A nanobody against an Enterobacterales macro domain protein

The starting design was a nanobody (VHH) modelled against a helical face and the N-terminal segment of a macro domain-containing protein from Enterobacterales.

Target: MSSLISYHIGDASIPIHNSTIIIHIVNNCGKWGEGFVISLSKRFPITKDSYLSWFKSGFNMGDVQFLSVDDENRIFVANMLAQNGIKKSVKDSKKYICYDSLENCLSEVSDFALKERLVVQLPMIGSGLGGGDWDTILFIIIKKLSYNKIRCHIFKLS

Starting design: QVQLQESGGGLVQPGGSLRLSCAASGRSLDNVIVSWFRQAPGKEREFVAVALFSKGRVFYADSVQGRFTVSRDDAKNTVYLQMNSLKPEDTAVYYCAIIDPGIVELGSEYWGQGTQVTVSA

Structure prediction before any mutation:
Amino acid sequence: MSSLISYHIGDASIPIHNSTIIIHIVNNCGKWGEGFVISLSKRFPITKDSYLSWFKSGFNMGDVQFLSVDDENRIFVANMLAQNGIKKSVKDSKKYICYDSLENCLSEVSDFALKERLVVQLPMIGSGLGGGDWDTILFIIIKKLSYNKIRCHIFKLS
Amino acid sequence: QVQLQESGGGLVQPGGSLRLSCAASGRSLDNVIVSWFRQAPGKEREFVAVALFSKGRVFYADSVQGRFTVSRDDAKNTVYLQMNSLKPEDTAVYYCAIIDPGIVELGSEYWGQGTQVTVSA
Repeated sequence: MSSLISYHIGDASIPIHNSTIIIHIVNNCGKWGEGFVISLSKRFPITKDSYLSWFKSGFNMGDVQFLSVDDENRIFVANMLAQNGIKKSVKDSKKYICYDSLENCLSEVSDFALKERLVVQLPMIGSGLGGGDWDTILFIIIKKLSYNKIRCHIFKLS
Repeated sequence: QVQLQESGGGLVQPGGSLRLSCAASGRSLDNVIVSWFRQAPGKEREFVAVALFSKGRVFYADSVQGRFTVSRDDAKNTVYLQMNSLKPEDTAVYYCAIIDPGIVELGSEYWGQGTQVTVSA
């Protein structure tokens, strides 16, 4: 099926290949304080700075901000706006990920990766703080990326 | 261990129909992503359909949209690919595969051995 999906144990913010786009979900609340984004912005501070500027200038669910973070090695980051809200407390079990917005984001990622000849790298997006169902998220990844023959490297911390 | 076995392939005239089966053992198909792929002689393996039945999600390759339908029979732990209005370009070995979304590690994909479909006058 998808010899185009490779699974890894590790930090998705560390590019494992040149010509790679690292993708992840951002919220629409201007918050950058927990989860994968901490590792990402420690490695590539422009990712957080650009997200906060984008938030201040305005954006819509389903939009994607593409960033070049290493010109020499052709490393990019996509801030994908697919989370409506943020988890309020540890007892909060609400779903904040918007699957339709994620599909729109991944369509844009697909176009960008094909044009720039990139592989995709990502953490297990949307299922943690976003409250999403990983089965559904993986289906959407396959539909939007693997169907278009885009290689994906999915990272789980442990 | 998880095993997948395809059946239902054969020789059919253009415009005809076939139903392929993918029987699974060692794993329920309730919460897995099930896919159909095909490989024609001299070509790369290509995507046909993908389903997450537990969430009611199905997606088809453009080349088969409207002609092929996936379904399942939970009692038989079997997935079907109904192929209608078959064309010579549908000639290929058809494979079913599953990904268990709960297992994120090397080797979480399982593949059947394939079944031959030949569409010829």

Numbering is sequential along each chain and follows no antibody scheme. The binder's I33 in CDR1 and V50, L52 and R57 in CDR2 gathered around target F139, while its F47 and F59 lay against target Y147. CDR3 reached target S2, Y7 and W134, and binder E44 and K55 formed salt bridges with target K149 and D133, respectively. All structures were predicted, and each effect rests on a computed assessment of the interface rather than a measurement. Each step edited the incumbent, the best design so far.

The first step, L52V, scored below the start. Valine still touched target D135 and F139, as leucine had, so the local contacts offered little explanation. Elsewhere, binder E44 lost its salt bridge to target K149. Leucine stayed.

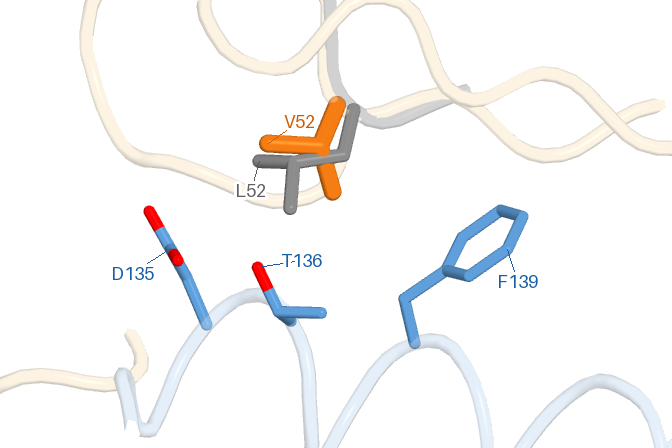
L52V beside target D135, T136 and F139, with the old side chain gray, the new one orange and target residues blue. These views use one predicted model apiece and draw its polar contacts as dashes; the text counts only contacts that most of the models share.

For S35D with E105D, the predicted effect was strongly negative. Binder S35 had made no stable contact, and E105 had only grazed target Y7. The variant could not be placed reliably and was dropped. Position 35 usually points inward in this fold, so a charge there may have been disruptive, though neither edit was tested alone.

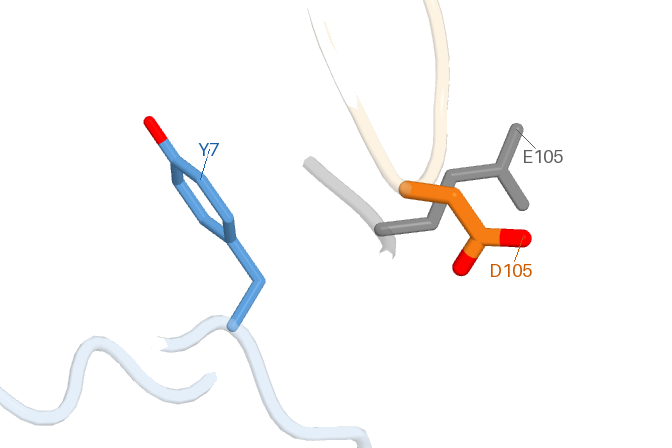
E105D near target Y7, with the variant laid onto the earlier pose.

G107S and E109Q together were expected to help, and made the new incumbent. Position 107 had no lasting contact before or after. Glutamine 109 kept glutamate's packing against target S2 and added a hydrogen bond, plausibly because an amide can donate as well as accept. Binder K55 also gained a salt bridge to target D135. The credit could not be divided.

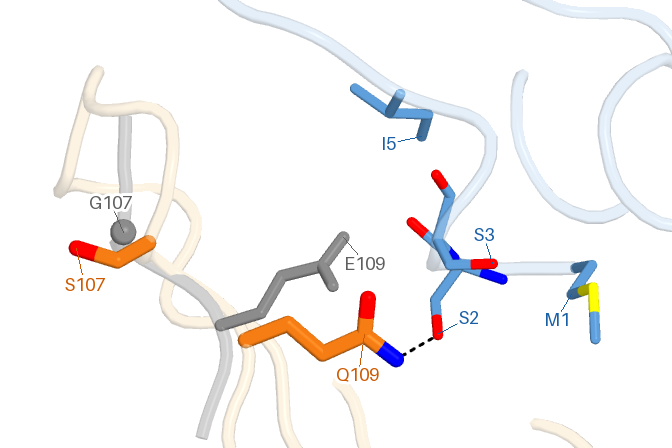
E109Q and G107S with target M1, S2, S3 and I5.

F59N with I99A scored far below the incumbent. Phenylalanine had spanned target K143 and Y147, whereas asparagine reached only K143. Alanine 99 kept a faint contact with target I142 but lost L138, and salt bridges to target D135 and E103 disappeared. Removing nonpolar surface from a largely hydrophobic helix face was a likely cause.

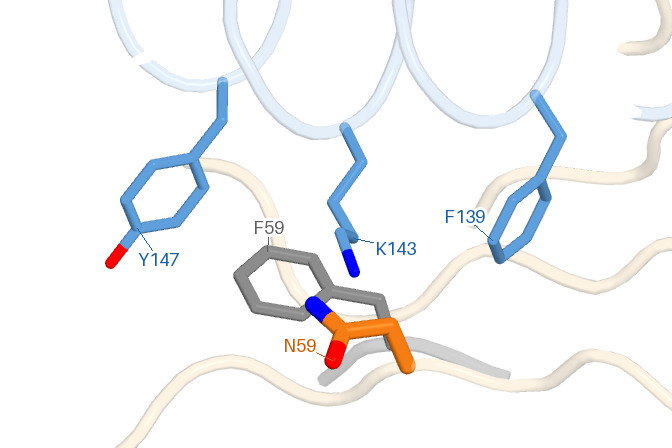
F59N with target F139, K143 and Y147.

L52I and S108T were strongly disfavored by the calculation. Isoleucine retained target D135 and F139, position 108 traded a glancing contact with target Y7 for one with S3, and binder K55 lost its bridge to D135. Together with L52V, this suggested that position 52 tolerates beta-branching poorly, although T108 may have contributed.

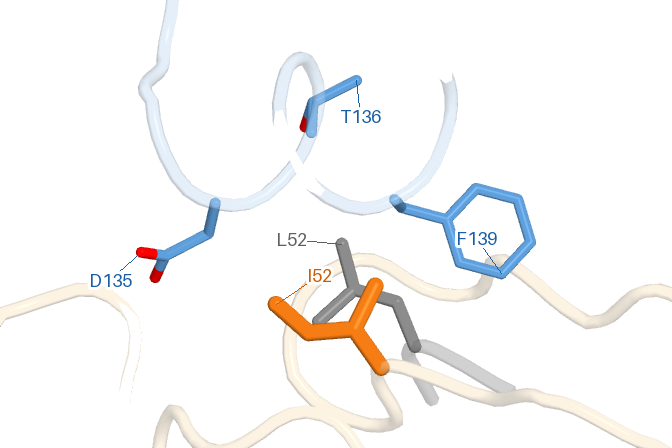
L52I with target D135, T136 and F139.

On its own, S108K was expected to hurt, and serine remained. It had brushed target Y7, while lysine found no steady partner. A long, charged side chain may have been a burden with nothing to pair with.

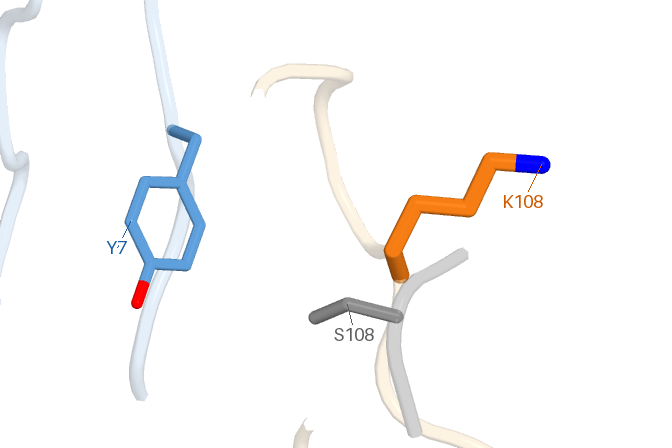
S108K near target Y7.

V58L with F59W scored about level with the incumbent and was not adopted. Position 58 stayed at the fringe of target F139. Tryptophan covered target K143 and Y147 as phenylalanine had, suggesting that either aromatic ring could serve.

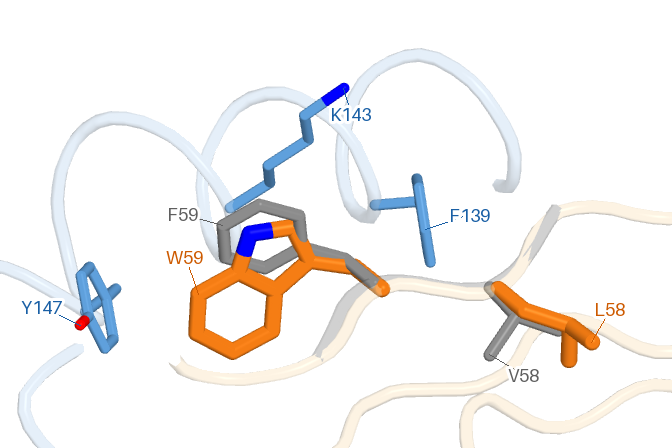
F59W and V58L with target F139, K143 and Y147.

The next step was I99T, whose predicted effect was positive; it was carried forward. Isoleucine had only skimmed target L138 and I142, but threonine packed against both and against I5. In the framework, binder F37 met target L4, and R45 hydrogen-bonded to the backbone of target S2, although the bridges to target D135 and E103 were lost. The slightly smaller side chain may have let the target's N-terminal segment settle closer.

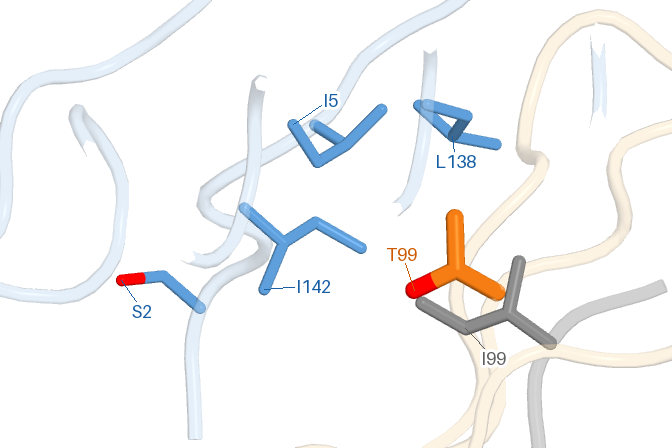
I99T with target S2, I5, L138 and I142.

R57L with G102N scored below this new incumbent. Arginine had lain along target T136 and F139, and leucine kept only F139. Asparagine 102 just reached target K156, where glycine had had no steady contact. Polar contacts were both gained and lost elsewhere, so leucine's shorter reach was only one possible cause.

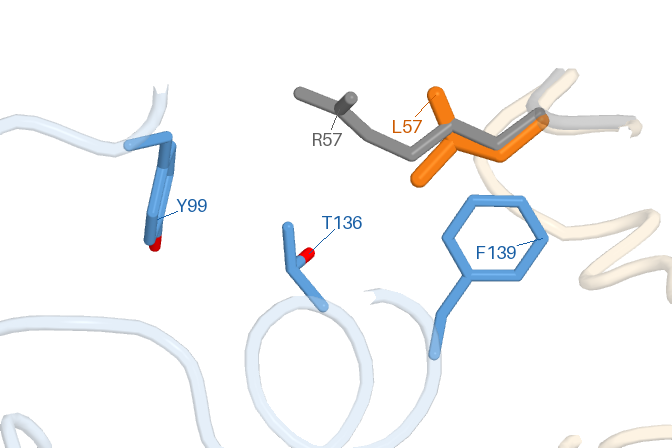
R57L with target Y99, T136 and F139.

I103P and S108G were favored by the calculation, and both entered the incumbent. Isoleucine had packed against target Y7 and K156; proline kept Y7 and made a backbone hydrogen bond to K156. Position 108 loosened its contact with Y7, while binder L106 gained packing on target Y7 and I9, and K55 regained target D135. A rigid proline and a flexible glycine may together have reshaped CDR3 to suit the target's strands.

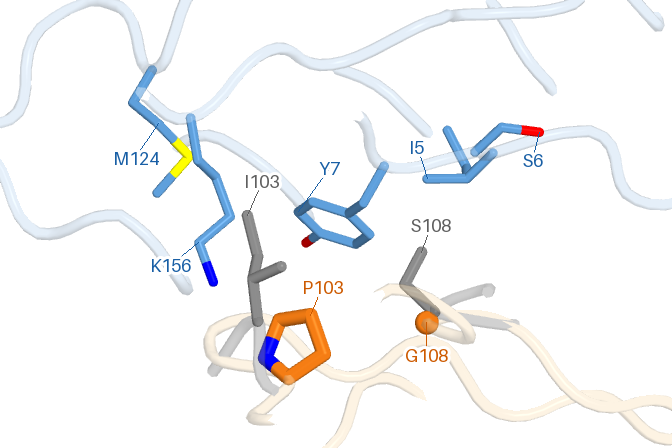
I103P and S108G with target I5, S6, Y7, M124 and K156.

For S28T with V58T, the predicted effect was neutral, and the incumbent stood. Position 28 made no steady contact and position 58 only grazed target F139, before and after, which fitted peripheral roles. The bridge from binder E44 to target K149 vanished without evident cost.

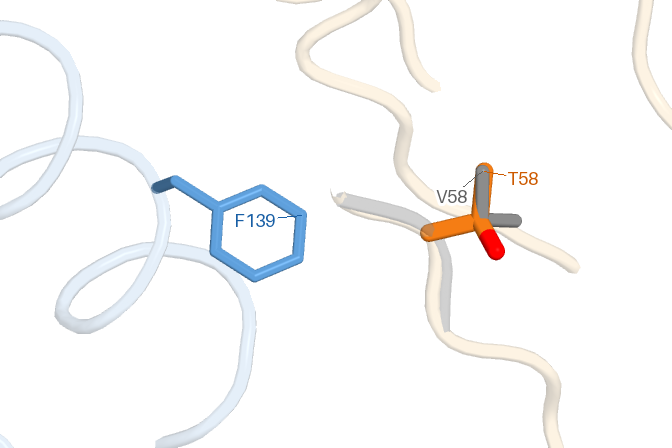
V58T near target F139.

F59I with P101I was expected to hurt and was set aside. Isoleucine 59 touched target F139 and K143 but gave up Y147. Isoleucine 101 stayed against target D135 but lacked proline's backbone hydrogen bond to target W134. Either loss could have mattered; the first echoed F59N.

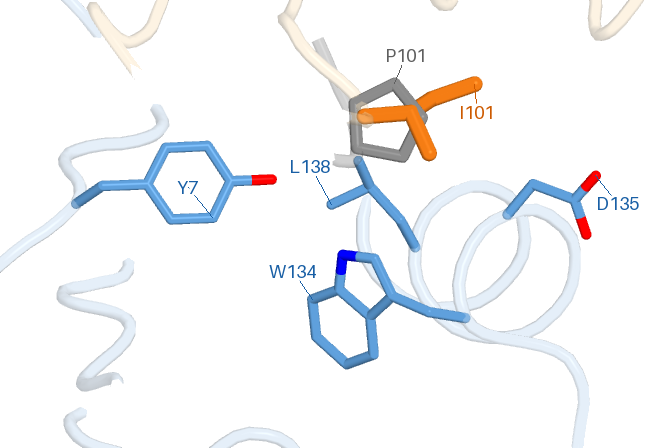
P101I with target Y7, W134, D135 and L138.

A51S and P103L scored far below the incumbent. Alanine had scarcely met target F139, while proline had engaged target Y7 and K156. No dependable pose emerged, so new contacts could not be read. Losing proline's restraint on the loop was one possibility.

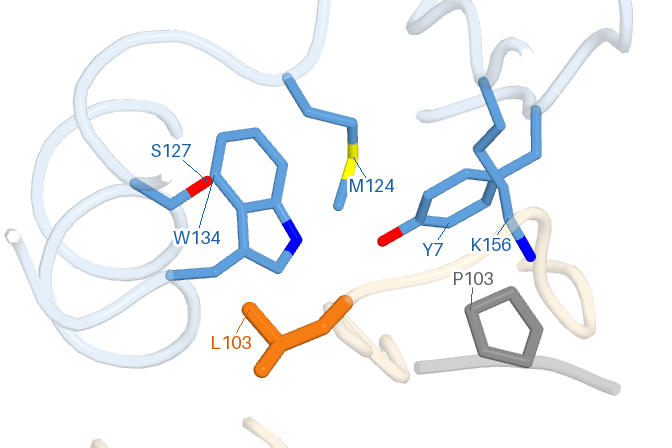
P103L laid onto the earlier pose, with target Y7, M124, S127, W134 and K156.

A51W with Q109L was heavily disfavored, and the variant's placement was uncertain. By then glutamine 109 had packed against target S3 and I5 and hydrogen-bonded to the backbone of L4 and I5, bonds a leucine side chain cannot make. Tryptophan in place of the small A51 might equally have crowded CDR2.

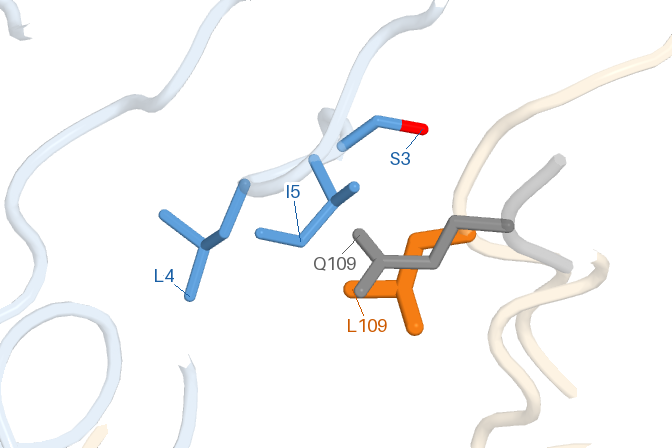
Q109L laid onto the earlier pose, with target S3, L4 and I5.

V50D with P103E had a strongly negative predicted effect and gave no trustworthy complex. Valine had sat against target F139, I142 and K143, where burying a carboxylate would probably be costly despite the nearby lysine. Glutamate also replaced the proline beside target Y7 and K156, so the causes could not be separated.

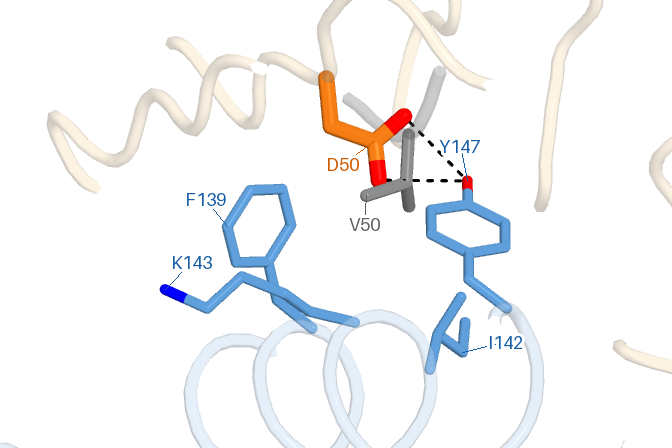
V50D laid onto the earlier pose, with target F139, I142, K143 and Y147.

The best design overall carried I99T, I103P, G107S, S108G and E109Q, all in CDR3. It scored far above the start, and its interface was predicted with confidence.

Final design: QVQLQESGGGLVQPGGSLRLSCAASGRSLDNVIVSWFRQAPGKEREFVAVALFSKGRVFYADSVQGRFTVSRDDAKNTVYLQMNSLKPEDTAVYYCAITDPGPVELSGQYWGQGTQVTVSA

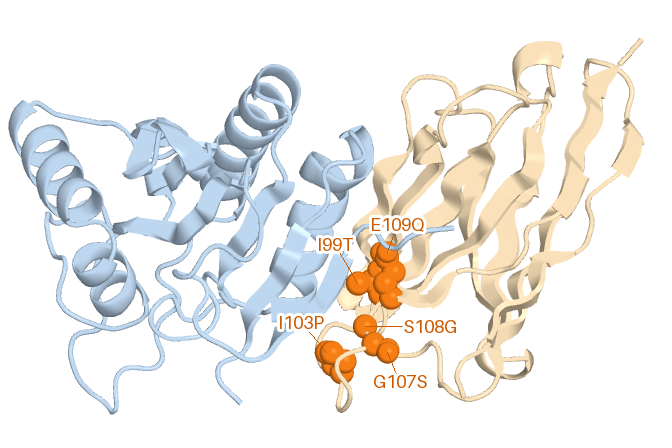
The final complex, with the target pale blue, the binder pale orange and side chains that differ from the start as orange spheres.

The predictions favored a binder that covered the target helix from D135 to Y147 with mostly nonpolar surface: I33, F47 and V50, leucine at 52, the long arginine at 57 and an aromatic ring at 59. At the edge, binder K55 paired with target D133 and D135. In CDR3 they favored compact threonine at 99, prolines at 101 and 103 with backbone bonds to target W134 and K156, L106 against target Y7 and I9, a small residue at 108, and glutamine at 109 to bond with the target's N-terminal backbone. Binder positions 28 and 58 tolerated the edits tried.

The calculation disfavored beta-branching at binder position 52 and lysine at 108. On the weaker evidence of paired edits, it also argued against acidic residues at 35, 50 and 103, enlarging A51, and giving up the ring at 59, either proline or the amide at 109.